A minibinder against a DUF1643 protein from Fusobacterium nucleatum

A tryptophan, followed by isoleucine, methionine and leucine along one strand, marked the binding site on the DUF1643 domain-containing protein of Fusobacterium nucleatum. All structures and binding outcomes described here were computational predictions, and none came from an assay.

The target sequence: MKNKLEIDPTILKIKKIVEKRNYDGWIMLNLYAQVTPEPNELHKNEDFDIYLHKKNINIIKEILKNYPNVDILACWGNLINKRDYLKKVCLKEIFEVTKNRWVHIGSLTKKGNPRHPLYASIDANLEIFNIENYIENL

The starting 85-residue minibinder: MSSYLFFLSLFFSSFSGNAIVILLKSKDLEPALKLLRAILRIQGRDITDEEFERMLGPVDSAEESVKEELREEFREFREEFREER

Backbone model:
């Protein structure tokens, strides 16, 4: 197993972004809970694991039950397009189980995606992310 | 000002383009600890003491008693997980 538990640059960047604002902590989750550091290793569409996905959704629901007053930072970048299910199944269902405010940092990418933390300025504002419009235009 | 930072990417890839971040407005870590245990059980992963300590590192200013409670819960999880194998 790779040392995926070591602090990685994305986590360090999120820590810096969050520390500059008025939050008490954060939890980073994946749209699809497959354990892999490589986008090319993501399950192909025919190998999508519905049980893994549903477990991820159940975890998110439990988090929101225990922490109902949270904001959701969208930060998946353009790589969300790597697999169709990331948008059309995973993100869509995550949106369906949330009623929270969604935000993104800085500007959207040219393709209309919220920026990945590594490519965002820690000094940029958190802006309201119109998740409803984003989902409708998938 | 944020005194407590908690992250939970233990079983999730640091894969860019696949993340959302739940921004907490609560200093109560106990629900998050219970969720961590549930995630570890679901993933079936054997996590070393060193890996666990690195997870605790981002929990800024956390009281040492809180960190010790986390270590004890982790030891209980690891013993239970190894016995199930």
């Amino acid at each position: 197993m790779k040392n995926k538990l070591e602090i990685d640059p994305t986590i360090l960047k999120i820590k810096k972004i969050v520390e500059k604002r008025n939050y008490d902590g954060w939890i980073m989750l994946n749209l699809y809970a497959q354990v892999t550091p490589e986008p090319n290793e993501l399950h192909k569409n025919e190998d999508f694991d519905i049980y893994l996905h549903k477990k991820n959704i159940n975890i998110i629901k439990e988090i929101l039950k225990n922490y109902p007053n949270v904001d959701i930072l969208a930060c998946w970048g353009n790589l969300i397009n790597k697999r169709d299910y990331l948008k059309k199944v995973c993100l869509k269902e995550i949106f369906e189980v949330t009623k929270n405010r969604w935000v993104h940092i800085g500007s959207l990418t040219k393709k209309g995606n919220p920026r990945h933390p590594l490519y965002a300025s820690i000094d940029a504002n958190l802006e309201i992310f119109n998740i409803e419009n984003y989902i409708e235009n998938l | 000002m944020s005194s407590y930072l908690f992250f939970l990417s233990l079983f999730f890839s640091s894969f860019s383009g696949n993340a959302i971040v739940i921004l907490l407005k609560s200093k109560d870590l106990e629900p998050a600890l219970k969720l961590l245990r549930a995630i570890l059980r679901i993933q079936g992963r054997d996590i070393t003491d060193e890996e666990f300590e690195r997870m605790l590192g981002p929990v800024d200013s956390a009281e040492e008693s809180v960190k010790e409670e986390l270590r004890e819960e982790f030891r209980e999880f690891r013993e239970e997980f190894r016995e199930e194998r």

Two binder strands paired with the target strand bearing Trp26, and the second also paired with the strand bearing target Leu73. The binder's first helix lay along the target from Lys55 to Tyr67. Each step altered the parent sequence, meaning the best design so far. Substituted residues below are the binder's, and their contact partners are the target's.

The first step put phenylalanine in place of Leu8, arginine in place of Leu23 and glutamine in place of Leu29. Leu8, in the first strand, had touched Ile27; Leu23, in the second, Tyr23, Asp71 and Leu73; helical Leu29 had grazed Tyr67. The variant was a far poorer predicted binder. It could not be placed reliably, perhaps because a charge had entered a largely hydrophobic contact.

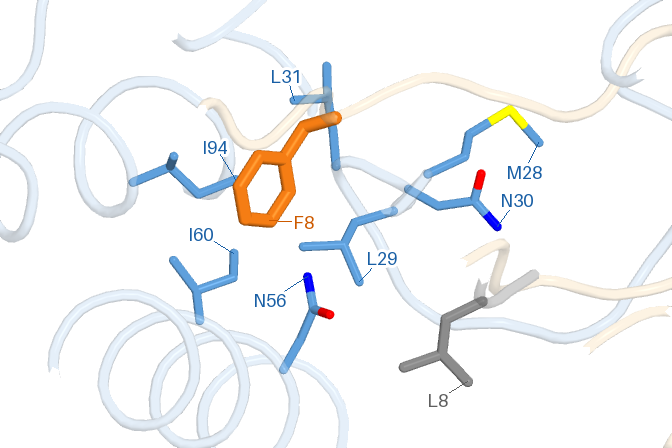
Phenylalanine (orange) in place of binder Leu8 (gray), overlaid on the parent pose near target Met28, Leu29 and Leu31 (blue). Only one of the repeated predictions is pictured each time, with dashes for its possible hydrogen bonds; the text goes by what most predictions agree on, which may be fewer bonds.

Next came tyrosine in place of Phe7, a strand residue against Ile11 and Trp26, and lysine in place of helical Pro31, against Asn66 and Tyr67. The pair was expected to help and was kept. Tyr7 retained Trp26, while Lys31 added a hydrogen bond to the Asn66 backbone. That bond may have contributed, though neither substitution was tested alone.

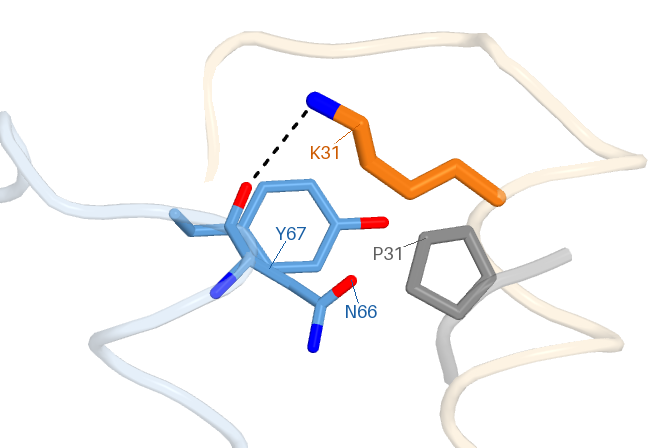
Lysine in place of binder Pro31, beside target Asn66 and Tyr67.

The third step put phenylalanine in place of Leu5, which touched Glu19 and Asp24 through Trp26, and proline in place of Lys27, salt-bridged to Asp24. In the helix, leucine replaced Ile39 and valine replaced Ile42, both neighbors of Ile59. Binding was predicted to weaken. The salt bridge vanished and these helix positions lost Ile63, Asn58 and Glu62, any of which could have mattered.

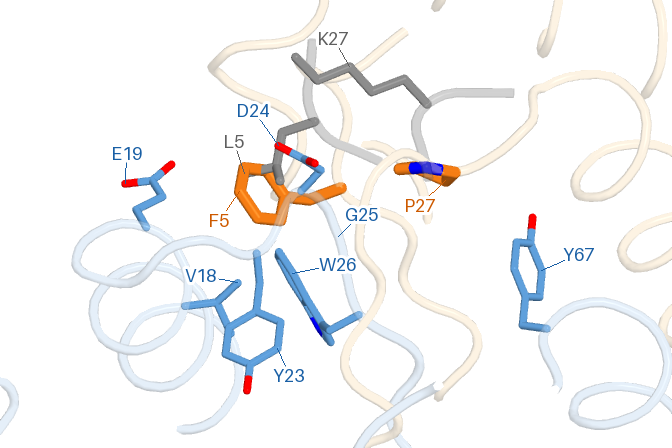
Phenylalanine and proline in place of binder Leu5 and Lys27, near target Glu19, Asp24 and Trp26.

Aspartate was then tried in place of Phe11, a loop residue resting on Ala33 and Val35. This gave a better predicted binder and a new parent sequence. Asp11 hydrogen-bonded to Asn30, suggesting that an acceptor for the target's amide suited this spot better than an aromatic ring.

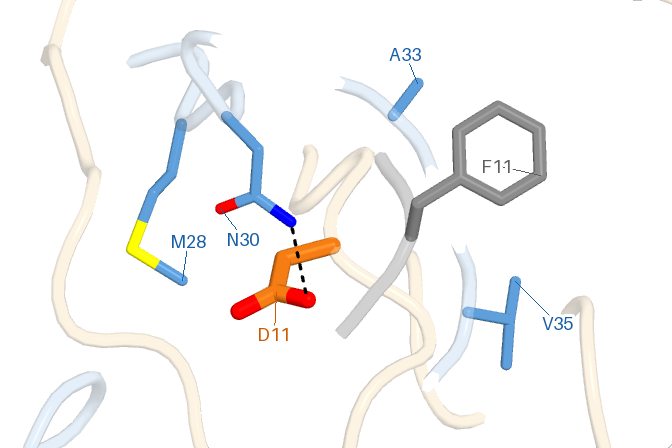
Aspartate in place of binder Phe11, with target Asn30, Ala33 and Val35.

The fifth step set leucine in place of Phe15, which touched Pro39, and methionine in place of Ile20, seated among Leu29, Ile72, Trp76 and Trp102. Proline also replaced Ala32, near Tyr67, and valine replaced Gln43, against Lys55 and Ile59. Together they were expected to hurt greatly. Met20 traded Ile72 and Trp76 for Leu31 and Ile94, and Pro32 made no lasting contact. A flexible side chain in the pocket and a proline within the helix were both plausible liabilities.

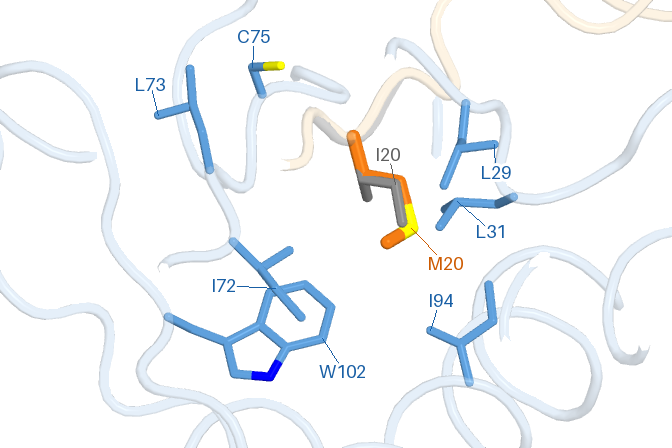
Methionine in place of binder Ile20, among target Leu29, Ile72, Ile94 and Trp102.

In the sixth step, phenylalanine replaced Leu5 and asparagine replaced Ser9, both then in only glancing contact. Isoleucine went in place of Leu24, which lay on Gly25 through Ile27 and Tyr67, and arginine in place of Lys25, against Tyr23. The set was predicted to strengthen binding and was carried forward. Only Arg25 found new partners, hydrogen-bonding to the backbone of Arg21 and Asn22. Its guanidinium group, well suited to carbonyl oxygens, offered a possible but unproven explanation.

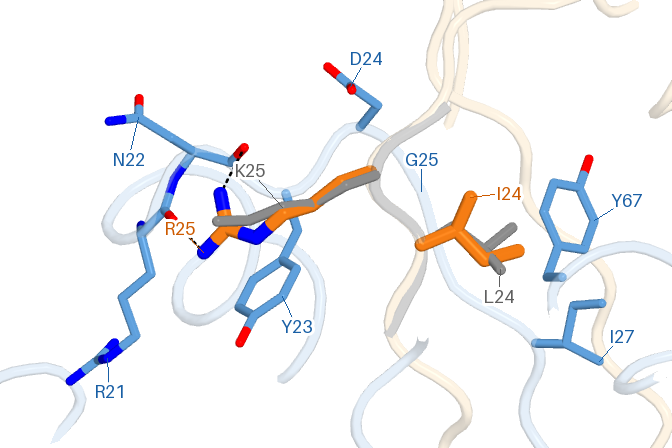
Isoleucine and arginine in place of binder Leu24 and Lys25, near target Arg21, Asn22, Tyr23 and Ile27.

The seventh step placed proline at Leu23 and serine at Ile24, strand residues backbone-bonded to Asp71 and to Asp24 and Gly25, respectively. Valine replaced Pro58, a loop residue on Ile7 and Ile11. A much poorer predicted binder resulted. It adopted a different pose, with Pro23 and Ser24 largely disengaged. Proline cannot donate a backbone hydrogen bond and serine buries little surface, so both probably undermined the strand.

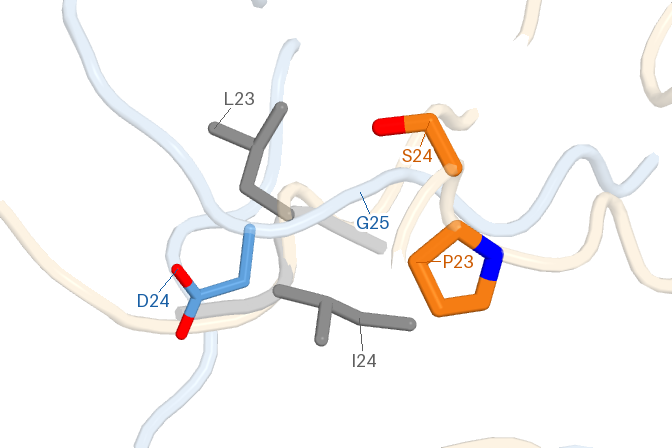
Proline and serine in place of binder Leu23 and Ile24, superimposed near target Asp24 and Gly25.

Isoleucine in place of Ala19, whose backbone paired with Cys75 and Trp76, came with phenylalanine in place of Leu70, which had no steady partner. These were expected to hurt. Ile19 added packing against Met28, Cys75 and Pro117, but binder Phe6 and Leu10 lost backbone bonds to the target. Phe70 stayed uninvolved, and the contacts did not show which substitution was responsible.

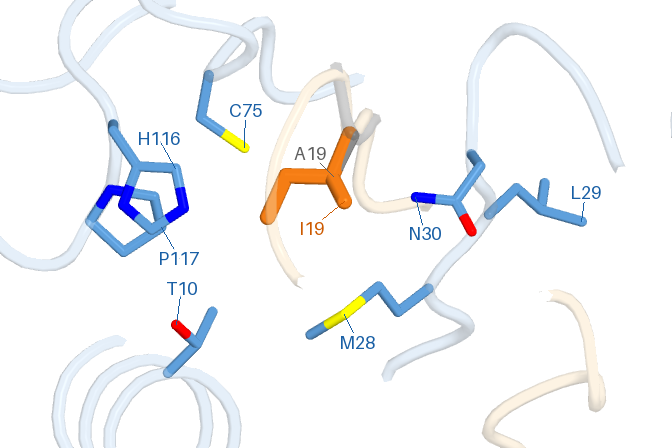
Isoleucine in place of binder Ala19, with target Met28, Cys75 and Pro117.

The ninth step put aspartate in place of Ser26, a loop residue touching Asp24 and Tyr67, and isoleucine in place of Gln43, touching Lys55 and Ile59. Predicted binding was essentially unchanged, and the parent sequence stood. Ile43 lost Ile59, but both positions kept their backbone hydrogen bonds, which may explain the tolerance.

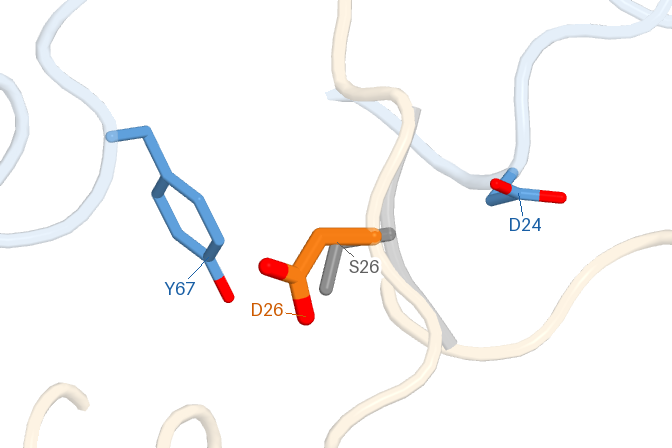
Aspartate in place of binder Ser26, beside target Asp24 and Tyr67.

Histidines then replaced Asn9, which brushed Ile11 and Met28, and Phe15, now nestled against Thr36, Glu38, Pro39, Leu42 and Leu79. Serine went in place of Ala38, beside Glu62. The combination was predicted to weaken binding. His9 packed more closely and Ser38 hydrogen-bonded to Glu62, but His15 kept only faint contacts. The more polar ring probably suited that proline and leucine patch less well.

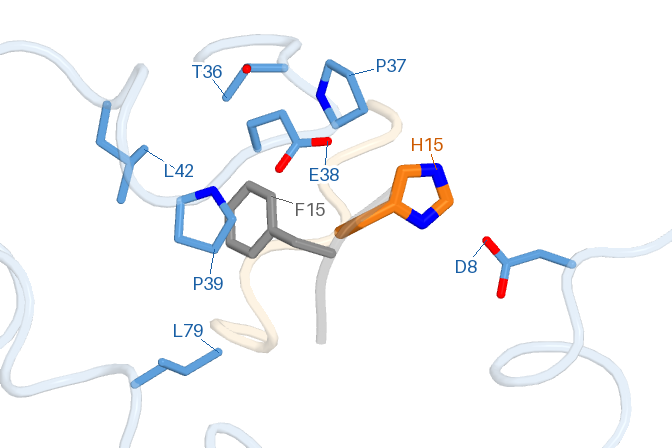
Histidine in place of binder Phe15, near target Thr36, Pro39, Leu42 and Leu79.

The eleventh step put glutamate in place of Phe6, which packed against Ile27 and paired its backbone with Asp24 and Trp26. This was expected to hurt severely. Glu6 lost those contacts and sat near the like-charged Glu19, while binder Tyr7, Leu8 and Leu10 also lost partners. Repulsion and the loss of a hydrophobic anchor apparently unseated the first strand.

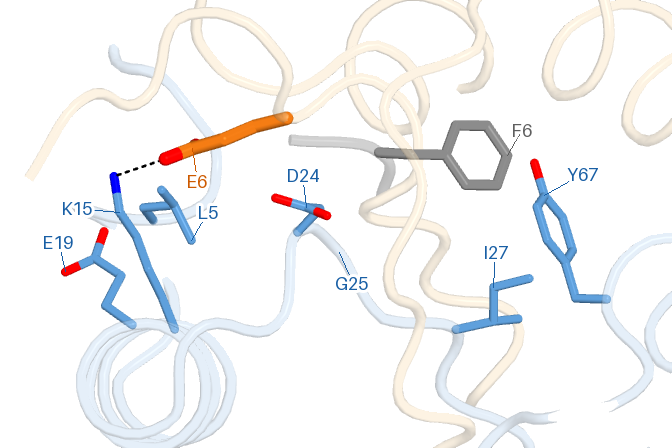
Glutamate in place of binder Phe6, with target Glu19, Asp24 and Ile27.

In the twelfth step, phenylalanine replaced Ser14, hydrogen-bonded to Pro37, and arginine replaced Leu23, against Tyr23 and Leu73. Asparagine replaced Lys27, on Asp24, and serine replaced Ile42, on Asn58, Ile59 and Glu62. Binding was predicted to weaken sharply, and no dependable pose emerged. Arg23 was shared with the first step, which cast suspicion on it without isolating it.

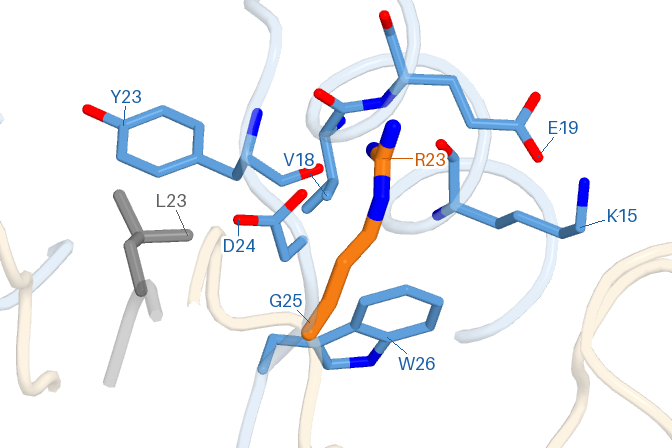
Arginine in place of binder Leu23, overlaid on the parent pose near target Val18, Tyr23 and Trp26.

The thirteenth step set proline in place of Tyr4, which grazed Asp24, isoleucine in place of Ala19, backbone-paired with Cys75 and Trp76, and glutamate in place of Ser65, which lacked a steady partner. The variant was a better predicted binder and became the parent sequence. Pro4 met Lys15 and Glu19, Glu65 stayed uninvolved, and Ile19 again reached Met28, Cys75 and Pro117. This time binder Phe6 and Leu10 kept their backbone bonds, so the outcome with Ile19 seemed to depend on the accompanying substitutions.

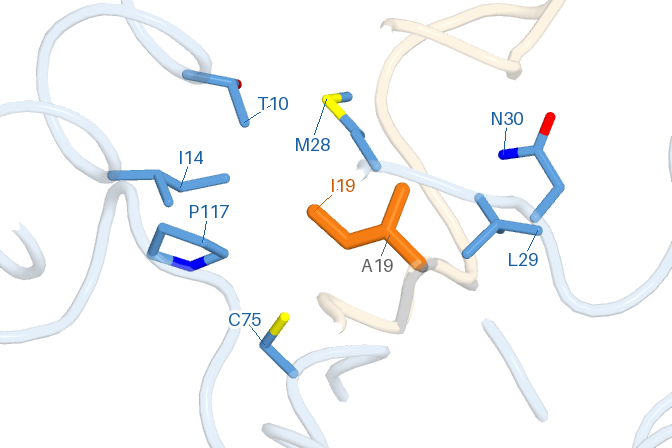
Isoleucine in place of binder Ala19, among target Ile14, Met28, Cys75 and Pro117.

Aspartates next replaced two loop serines: Ser14, by now only brushing Thr36, and Ser26, touching Asp24 and Tyr67. They were expected neither to help nor to hurt, and were not kept. Asp26 preserved the old contacts. Asp14 gained a backbone bond with Thr36 and packing on Pro37, perhaps offset by binder Val59 losing target Lys4.

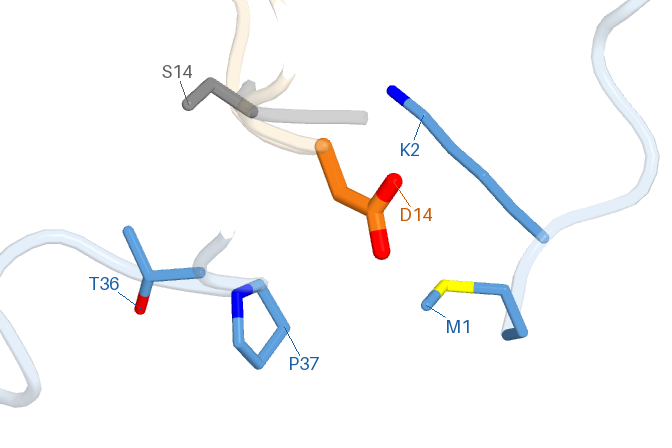
Aspartate in place of binder Ser14, superimposed near target Thr36 and Pro37.

The fifteenth step, in the second strand, put isoleucine in place of Val21, tryptophan in place of Leu23 and asparagine in place of Ile24. Val21 had touched Ile14, Trp26 and Leu73; Leu23, Tyr23 and Leu73; Ile24, Gly25, Ile27 and Tyr67. This made a far poorer predicted binder. The strand slipped by one residue, with Ile21 and Trp23 taking over the partners of binder positions 22 and 24. The original pattern of aliphatic side chains had probably set the register.

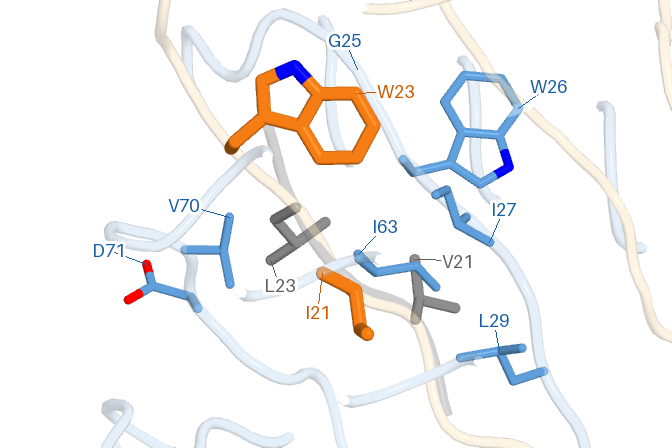
Isoleucine and tryptophan in place of binder Val21 and Leu23, near target Trp26, Ile27, Leu29 and Val70.

Aspartate in place of Ser26, still touching Asp24 and Tyr67, was then paired with arginine in place of Lys34, a helix residue without a steady partner. The pair was predicted to weaken binding. Asp26 kept its contacts and Arg34 gained none, leaving the result unexplained. The earlier tolerance of Asp26 pointed tentatively to Arg34.

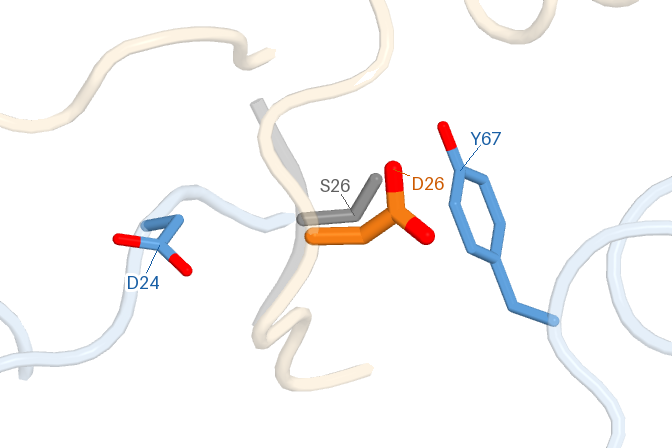
Aspartate in place of binder Ser26, with target Asp24 and Tyr67.

The best design came from the thirteenth step and also carried the substitutions of the second, fourth and sixth. It was a far better predicted binder than the start, with a confidently modelled interface.

Its sequence: MSSPFFYLNLDFSSFSGNIIVILIRSKDLEKALKLLRAILRIQGRDITDEEFERMLGPVDSAEEEVKEELREEFREFREEFREER

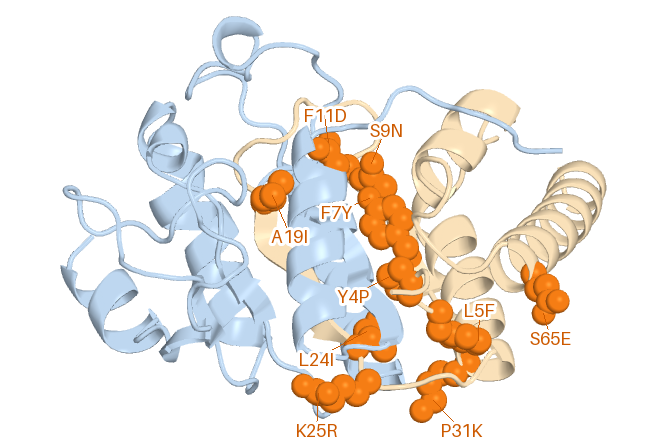
The final complex, with the target pale blue, the binder pale orange and side chains differing from the start as orange spheres.

The predictions favored a binder that paired two strands with the target and backed their hydrogen bonds with hydrophobic side chains. Binder Phe6 and Leu8 covered target Ile27, while aliphatic residues at binder positions 20 to 24 fitted around target Trp26, Ile27, Leu29 and Leu73. Around this core, the favored binder had a hydrogen-bond acceptor at position 11 for target Asn30, phenylalanine at 15, and aliphatic helix residues at 35, 39 and 42 facing target Ile59 and Ile63. Long donors at binder positions 25 and 31 reached the target backbone, although their benefit was seen only in combinations.

The predictions disfavored an acidic residue at binder position 6, near target Glu19. They also went against every combination that put a charge, a proline or a bulky ring at binder position 23, or a small polar residue at 24.